# Fitting a nanobody to a probable molybdenum cofactor guanylyltransferase

How can a binder cover a greasy patch without stranding the charges beside it? This site, on a probable molybdenum cofactor guanylyltransferase from Planctomycetota, mixes nonpolar side chains with acidic ones and exposed backbone. Any polar group that loses its water needs a new partner.

Target sequence: MAPPRSLALRVGAVVLCGGRSSRMGTSKALLPVGREVMLQRVCRVLAPLVHTITVVAAEGQELPDLSNEWLSTTTSRPLSCMSREMLAGDEPFIRVVRDPVECRGPLAGLAVGLADLLGEVDCVYVSACDTPLLRPEFVAAMIDSLEGAEIAVPFDGQFHHPLAAVYRISVLPRIEELLAADRLRPVYLFEKCRTREIPVADLRRVDASLDSLCNANTPEEYASVLARLVGEETP

Starting nanobody: QVQLQESGGGLVEAGGSLRLSCLGSGLDFKFYVMGWFRQAPGKEREFVASITSILRITNYADSVKGRFTISRDNAKNTVYLQMSSLKPEDTAVYYCAGSGYTGGRVWGQGTQVTVSS

Predicted complex (target, then binder):
């Protein structure tokens, strides 16, 4: 007799934090966003939705407090039973791994993050650290969209959003092949795998303004993000 | 934490209909994949239907496709199983289940459905 079907995938998160954009003049991970910094806000939004978070950082990159103590005192939303159990344990809910080779693009960062989570999760939601308007409903919709595919990625008809996407752990060997062949663009991975392109129009049903895809890459974008967040904190 | 309570089971004649409800408690209910399982006497628990958290994508066991419909009302923290064209083979204890994306699963206590021939 067959065992009961798994009801849901075990999902981790990978946050790629090693973006050293000179356009901002400082590390984006540490830019203030209300009472927290950019990286903390992204991790706080992801934490109740996932089993664990791996932050992929550059060698020597300064990072904010990501401890279980910080996380348990800053979230107002109840975590799942599994997440609360991990916060009470000795192991960090948010882990940091350092990528010593920074010049190889997002596939290299993704490979580092996936390798850290081997054997622990079925798939990961991948985020950049510069999406401070990330909505939990967007993340859940992307996870729902994976179904039987290996990758679910937002697509606007021209461009994919590979750092707002879900990847099965099992894609790691294909990423390693691409990196060994010096084929660094995420589109090469999407072509090698069973990929669902999720129209961004469909995602507007859960995130009407596509806030989750708004990057803070420039000072102007960052100022715009701060202006929008004032509305969240003001009655 | 999520707690689940089923209701709506009972005795029904073959060809009849029944609606099961599962009430959840917990503030994060809308981020749970919800489902129904059943266990007939002497058999292992088997999957019946599931519905995803946000997009409400449904899945059904082949044995119930076209006869059963799963739905959810996140405002009421409730998931439903509408059962139609019931057969004696559908007799079982029906369990509501929920899982967040962490892989853990919460079960209800079960509700008996008996389909008489």
């Amino acid at each position: 007799m067959a065992p009961p079907r798994s009801l849901a995938l075990r999902v981790g998160a990978v946050v790629l934090c090693g973006g050293r954009s000179s356009r901002m003049g400082t590390s984006k991970a540490l830019l203030p966003v209300g009472r927290e910094v950019m990286l903390q806000r992204v991790c706080r939004v992801l934490a109740p939705l996932v089993h664990t978070i791996t932050v992929v950082a550059a060698e020597g990159q300064e990072l904010p407090d990501l401890s279980n103590e910080w996380l348990s005192t800053t979230t107002s939303r109840p975590l799942s039973c599994m997440s609360r159990e991990m916060l009470a344990g000795d192991e960090p809910f948010i882990r940091v791994v350092r990528d010593p080779v920074e010049c190889r693009g997002p596939l290299a960062g993704l490979a580092v993050g996936l390798a850290d989570l081997l054997g622990e999760v079925d798939c990961v939601y991948v985020s950049a650290c510069d999406t401070p308007l990330l909505r939990p409903e967007f993340v859940a919709a992307m996870i729902d969209s994976l179904e039987g595919a290996e990758i679910a990625v937002p697509f606007d008809g021209q461009f994919h959003h590979p750092l707002a996407a879900v990847y099965r752990i099992s894609v790691l060997p294909r990423i390693e092949e691409l990196l060994a062949a010096d084929r660094l663009r995420p589109v090469y991975l999407f072509e090698k795998c069973r990929t669902r392109e999720i129209p961004v129009a469909d995602l507007r049903r859960v995130d009407a303004s596509l806030d989750s895809l708004c990057n803070a890459n420039t000072p102007e974008e960052y100022a715009s993000v701060l202006a929008r967040l004032v509305g969240e904190e003001t009655p | 934490q999520v707690q689940l309570q089923e209701s709506g089971g009972g005795l029904v004649e073959a060809g009849g209909s029944l609606r099961l409800s599962c009430l959840g408690s917990g503030l994060d209910f809308k981020f749970y994949v919800m489902g129904w399982f059943r266990q007939a006497p002497g058999k292992e628990r088997e999957f019946v239907a599931s519905i995803t958290s946000i997009l409400r994508i449904t899945n059904y066991a082949d044995s119930v496709k076209g006869r059963f419909t799963i739905s959810r009302d996140n405002a009421k923290n409730t998931v439903y199983l509408q059962m139609s064209s019931l057969k004696p083979e559908d007799t079982a204890v029906y369990y509501c289940a929920g899982s967040g994306y962490t892989g853990g699963r919460v079960w209800g206590q079960g509700t008996q459905v008996t389909v008489s021939s």

All structures and outcomes here are computed, and none has been measured. Residues are numbered sequentially along each chain, not by an antibody scheme.

In the starting model, the binder's CDR1 and CDR2 loops meet a target helix carrying Glu137 and Asp144. Its CDR3 loop reaches both that helix and the target strand at Val11, while its framework helps cover target Leu7. Each mutant is built on the best design so far, the baseline, and compared with it. Substitutions always belong to the binder.

## CDR1 and CDR3 between helix and loop

Problem: Would K30R make the binder better?

Solution: Probably, yes; predicted binding improves. Binder Lys30 forms a salt bridge with target Glu137, and arginine keeps it, while binder Ile54 gains contact with the same glutamate. Arginine's broad guanidinium group may meet the carboxylate more comfortably. K30R enters the baseline.

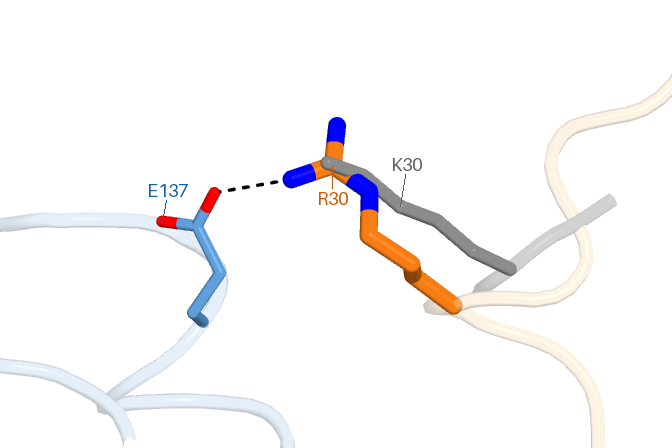
K30R beside target Glu137, with the old side chain gray, the new one orange and target residues blue. The close-ups each come from a single predicted structure, whose polar contacts are dashed; the text counts only contacts that most of the models share.

Problem: Consider G100A. Is it worth making?

Solution: Probably not; binding is predicted to fall. Binder Gly100 grazes target Ala8 and Leu9, whereas alanine grazes only Ala8. Binder Phe31 and Ile54 also lose their packing against target Glu137. Even a methyl group may shift how the loops sit, and glycine stays.

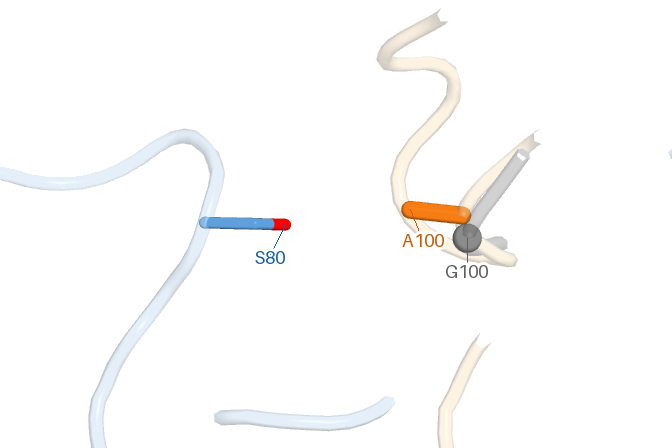
G100A with target Ser80.

Problem: Does V33M/S99I leave binding intact?

Solution: No, it is predicted to impair binding severely. Binder Val33 rests against target Leu7 and Ala8, and binder Ser99 also meets that leucine. The mutant cannot be placed reliably, so its contacts are unknown. Two larger side chains may crowd one small space, and neither is kept.

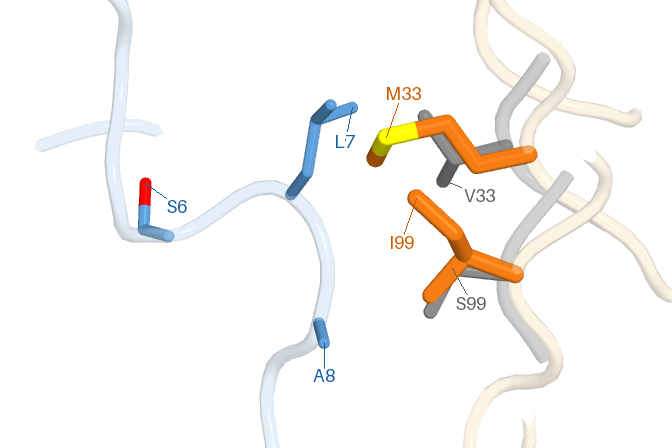
V33M/S99I with target Ser6, Leu7 and Ala8.

Problem: Would F31L/R105G improve the binder?

Solution: Probably not; it looks far worse in the prediction, with no dependable binding arrangement. In the baseline, binder Phe31 covers target Leu49, Pro136, Glu137 and Ala140, while binder Arg105 hydrogen-bonds to the backbone of target Arg5. Leucine may be a poor replacement for a broad ring, but the two effects cannot be separated. The baseline stands.

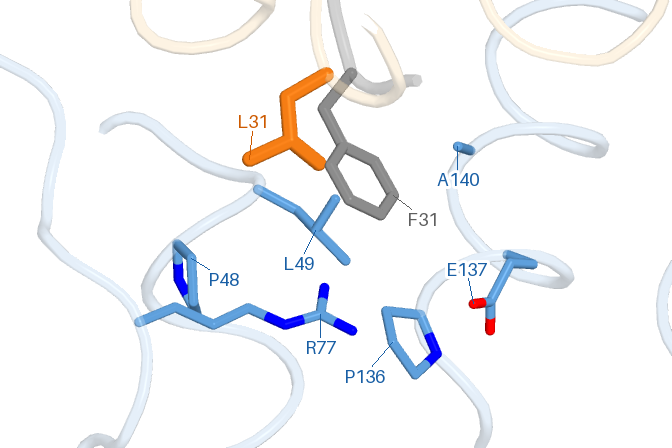
F31L among target residues including Leu49, Pro136, Glu137 and Ala140.

Problem: Is G100W/G103Q worth a try?

Solution: Probably not; a large loss of binding is predicted. Binder Gly100 and Gly103 only skim the target between Ala8 and Arg10, and replacing them leaves no trustworthy model of the complex. One or both may allow a bend or close approach that bulky residues prevent. Both glycines remain.

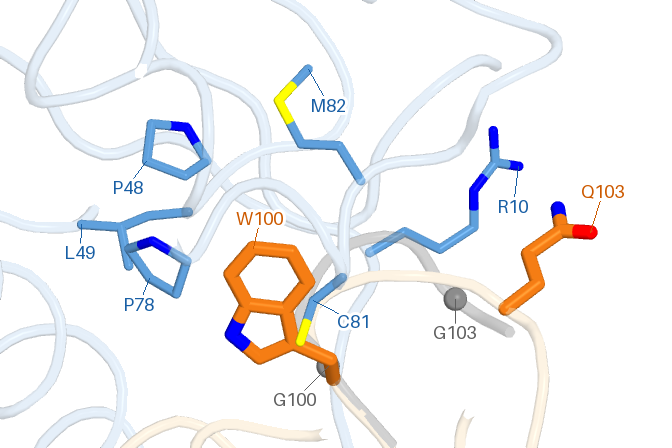
G100W/G103Q with nearby target residues, including Arg10, Leu49 and Met82.

## CDR2 and the flank of CDR3

Problem: Does binding survive S53A/R105S?

Solution: Yes, and it is predicted to improve. Binder Ala53 gives up serine's side-chain hydrogen bond to target Asp144 but keeps the backbone one. Binder Ser105 loses arginine's bond to target Arg5 and only brushes Ser6 beside it. Binder Phe47 gains contact with target Leu7, while binder Ile54 leaves target Ala140.

Perhaps the lost hydrogen bonds scarcely repaid the cost of shedding water. Both substitutions are carried forward, with their separate contributions unknown.

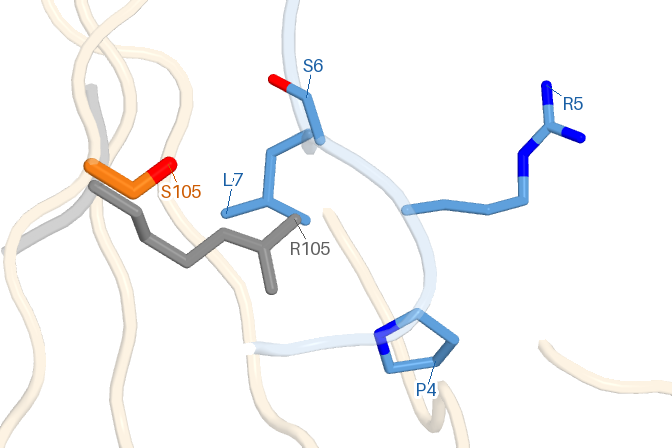
R105S beside target Pro4, Arg5, Ser6 and Leu7.

Problem: Would R56G/G104R make a better binder?

Solution: Probably, yes; the prediction improves. Binder position 56 hardly meets target Asp144 before or after, and binder Arg104 adds only a glancing contact with target Met82. Binder Ile54 regains target Ala140, while binder Leu55 and Tyr101 lose target Ser145 and Ala8, respectively. These contacts do not clearly explain the gain. The pair joins the baseline.

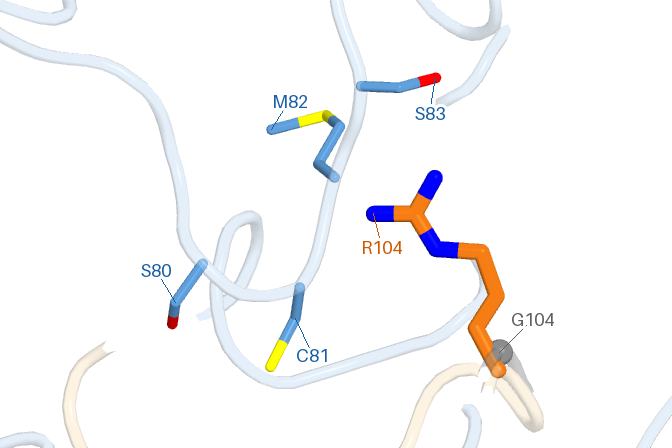
G104R near target Ser80, Cys81, Met82 and Ser83.

## Around the acidic helix

Problem: What about V33T/Y101R: is it worthwhile?

Solution: Probably not; predicted binding falls sharply. Binder Thr33 keeps valine's contact with target Leu7 but loses Ala8. Binder Tyr101 lies against target Val11, Leu49, Ala140 and Ile143 and hydrogen-bonds to Asp144. Arginine keeps the backbone bond to target Val11 and forms a salt bridge with Asp144, but loses Ala140.

A charge may be costly in such nonpolar surroundings, even with a partner, though the threonine could also contribute. Neither is adopted.

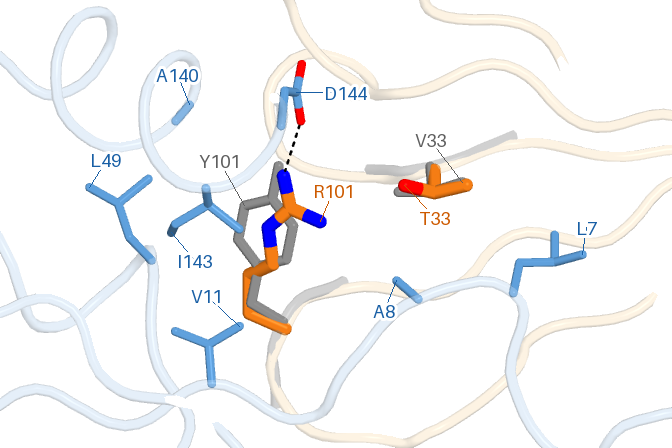
V33T/Y101R with target Leu7, Ala8, Val11, Leu49, Ala140, Ile143 and Asp144.

Problem: Does R30K/A53P preserve binding?

Solution: No, modelled binding is far worse. Binder Lys30 still pairs with target Glu137. Proline, however, has no backbone NH to donate, and binder position 53 loses its hydrogen bond to target Asp144. Binder Thr102 also loses its backbone bond to target Arg10. These losses plausibly add to the cost of undoing K30R, so the baseline holds.

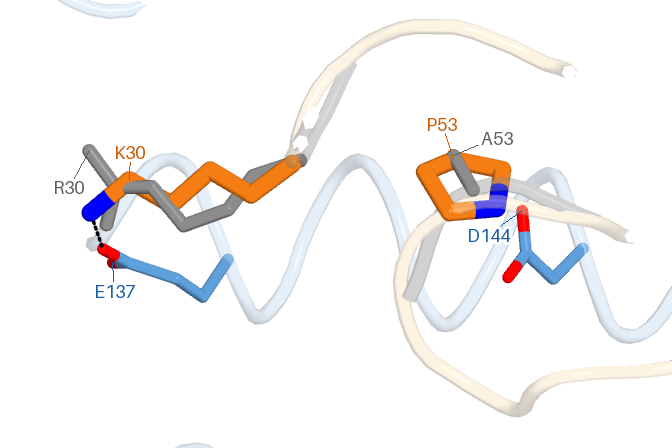
R30K/A53P with target Glu137 and Asp144.

## Charges at the rim

Problem: Would D28K strengthen binding?

Solution: Probably not; it is predicted to weaken it. Binder Asp28 has no steady target partner, and lysine just reaches target Arg77. Bringing two positive charges together may be unfavorable, although so faint a contact is thin evidence. Aspartate stays.

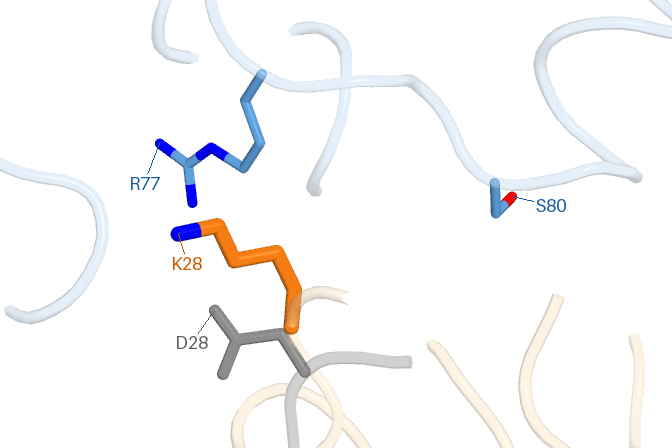
D28K near target Arg77 and Ser80.

Problem: Is there anything to gain from I57K?

Solution: Not for binding; essentially no change is expected. Binder Ile57 leans on target Glu147. Lysine keeps that contact and adds a salt bridge, but also approaches target Arg196, so attraction and repulsion may cancel. The baseline keeps isoleucine.

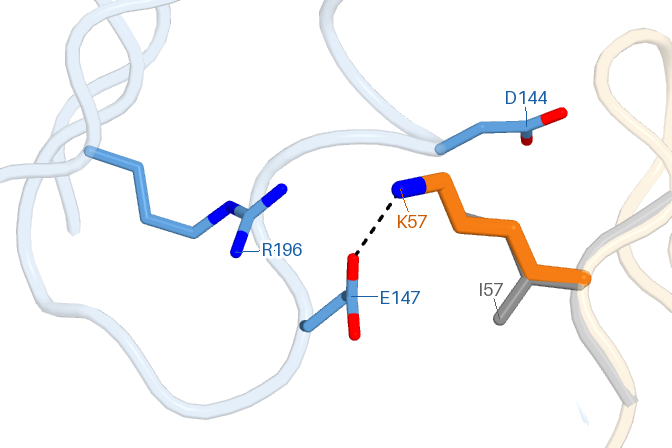
I57K with target Asp144, Glu147 and Arg196.

Problem: Does R30K/R104E leave binding intact?

Solution: No, computed binding declines. Binder Lys30 retains the salt bridge to target Glu137, and binder Glu104 sits more fully against target Met82 than arginine does. The contacts offer no clear cause, though the result fits the earlier preference for binder Arg30. Both arginines remain.

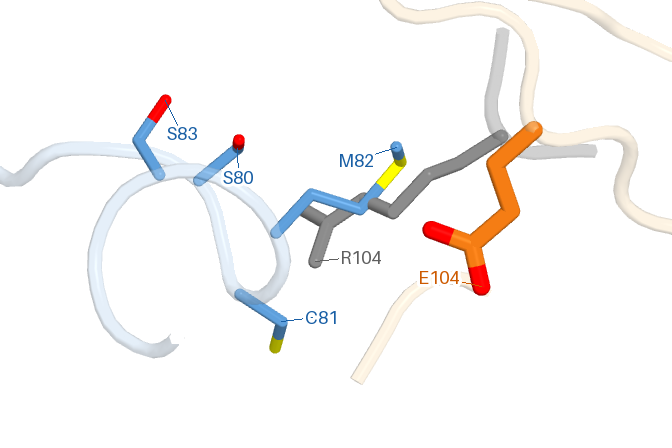
R104E beside target Ser80, Cys81, Met82 and Ser83.

## Loop shape and packing in CDR2 and CDR3

Problem: Would G100I make the binder better?

Solution: Probably not; the prediction is worse. Isoleucine skims target Ala8 and Leu9 just as glycine does, so its bulk buys no firm contact. Together with the alanine and tryptophan mutants, this suggests that binder position 100 needs glycine's small size or backbone freedom. Glycine is retained.

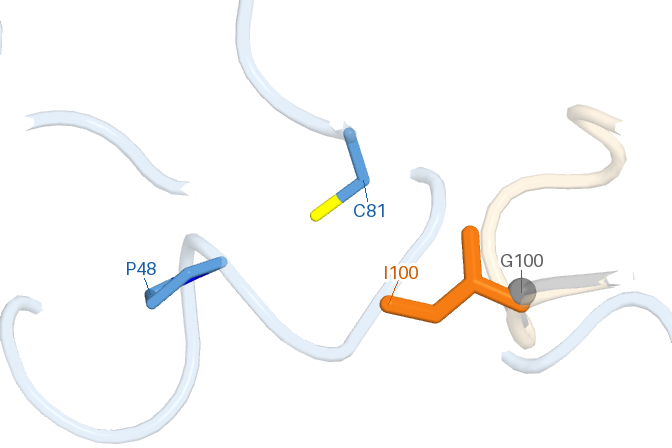
G100I with target Pro48 and Cys81.

Problem: Consider G56V. Is it worth it?

Solution: Probably not; binding is expected to drop. Binder position 56 loses its faint contact with target Asp144, and binder Ile54 slips off target Glu137. Valine branches close to the backbone and may strain a turn that glycine accommodates easily. This single substitution supports keeping binder Gly56.

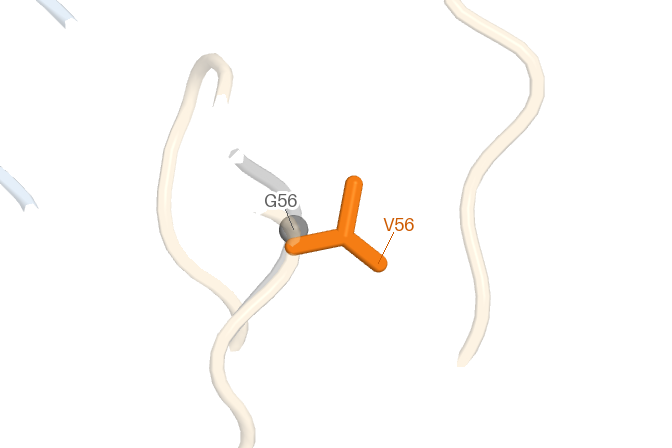
G56V, with no target residue near enough to be drawn.

Problem: Does binding hold up under G56A/Y101Q?

Solution: No, a large loss is predicted. Binder Ala56 grazes target Asp144 much as glycine does. Binder Gln101 makes only fleeting contacts, losing tyrosine's packing and its hydrogen bonds to target Val11 and Asp144. The missing aromatic side chain is the likelier cause, though alanine may share the blame. Neither substitution is kept.

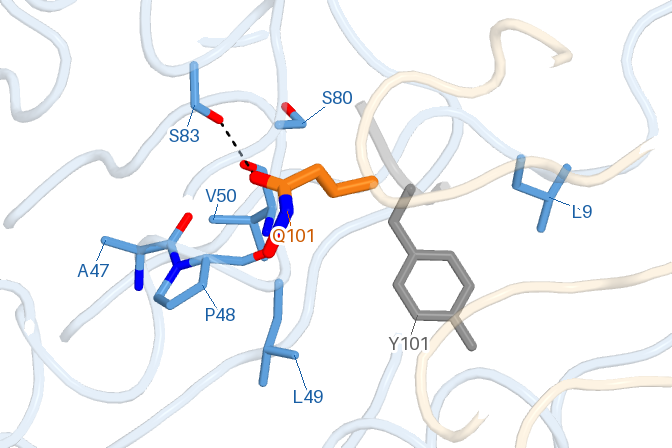
Y101Q among target residues including Leu9, Pro48, Leu49 and Val50.

Problem: Would I54F/G56N improve binding?

Solution: Probably not; modelled binding is much worse. Binder Phe54 meets the same target residues as isoleucine: Glu137, Ala140, Ala141 and Val206. Binder Asn56 finds no steady partner, binder Thr52 loses its hydrogen bond to target Asp144, and binder Tyr101 leaves target Leu49. A larger side chain, a less flexible turn or both may displace the loop. The baseline is unchanged.

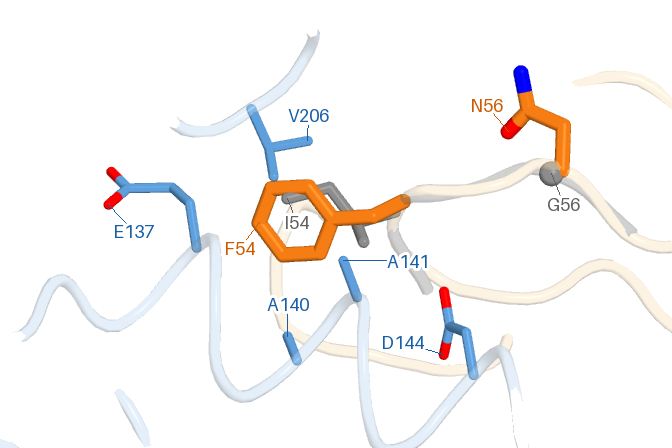
I54F/G56N with target Glu137, Ala140, Ala141, Asp144 and Val206.

Problem: Is I54L/G98T worth making?

Solution: Probably not; predicted binding drops steeply. Binder Leu54 loses isoleucine's contact with target Ala141, while binder Thr98, like glycine, only brushes target Leu7. Farther along CDR3, Tyr101 loses target Leu49, and binder Thr102 loses its backbone bond to target Arg10. New contacts near the target's N-terminus apparently do not compensate. Either substitution could be responsible, and both are set aside.

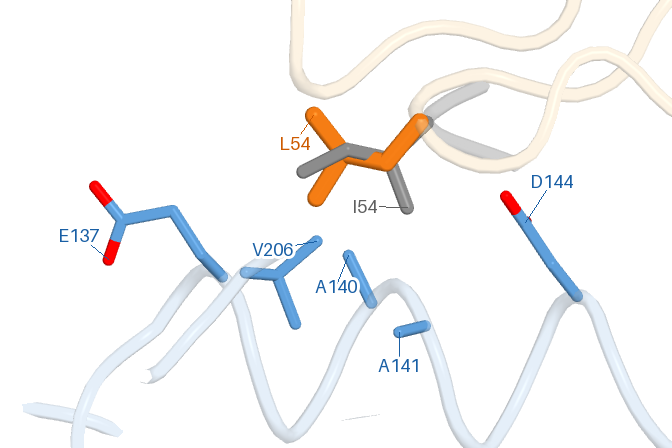
I54L with target Glu137, Ala140, Ala141, Asp144 and Val206.

## The whole interface

The best design carries K30R/S53A/R56G/G104R/R105S. It is predicted to bind far better than the starting nanobody, and its interface is modelled with confidence.

Final sequence: QVQLQESGGGLVEAGGSLRLSCLGSGLDFRFYVMGWFRQAPGKEREFVASITAILGITNYADSVKGRFTISRDNAKNTVYLQMSSLKPEDTAVYYCAGSGYTGRSVWGQGTQVTVSS

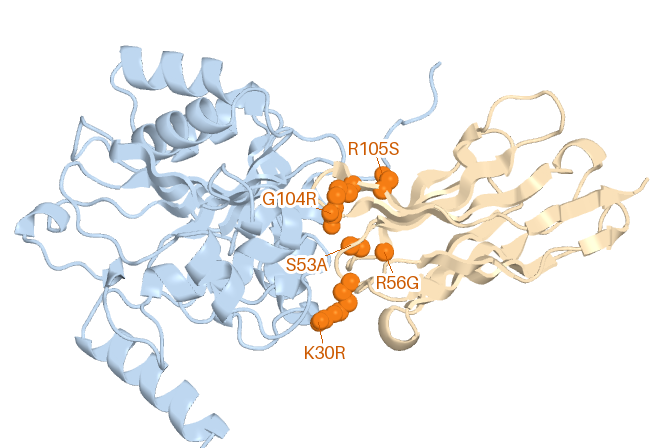
The final complex, with the target pale blue, the binder pale orange and side chains that differ from the start as orange spheres.

The predictions favor a binder that surrounds target Asp144 with neutral hydrogen bonds, supplied by binder Thr52, Tyr101 and the backbone of residues 53 to 55. Nonpolar packing completes the site: binder Phe31 and Tyr101 cover target Leu49 and Ala140, binder Ile54 fits the helix, and binder Val33, Phe37 and Phe47 gather around target Leu7. Every mutant that alters binder Phe31, Val33, Ile54 or Tyr101 fares far worse, although each carries a second substitution.

Around this core, the predictions favor arginine at binder position 30, facing target Glu137, and glycine at binder positions 56 and 100. Binder Ala53, Arg104 and Ser105 are supported only as members of pairs. The predictions discourage adding bulk at those glycines, placing proline where the CDR2 backbone donates hydrogen bonds, and counting on a new salt bridge without checking what surrounds it.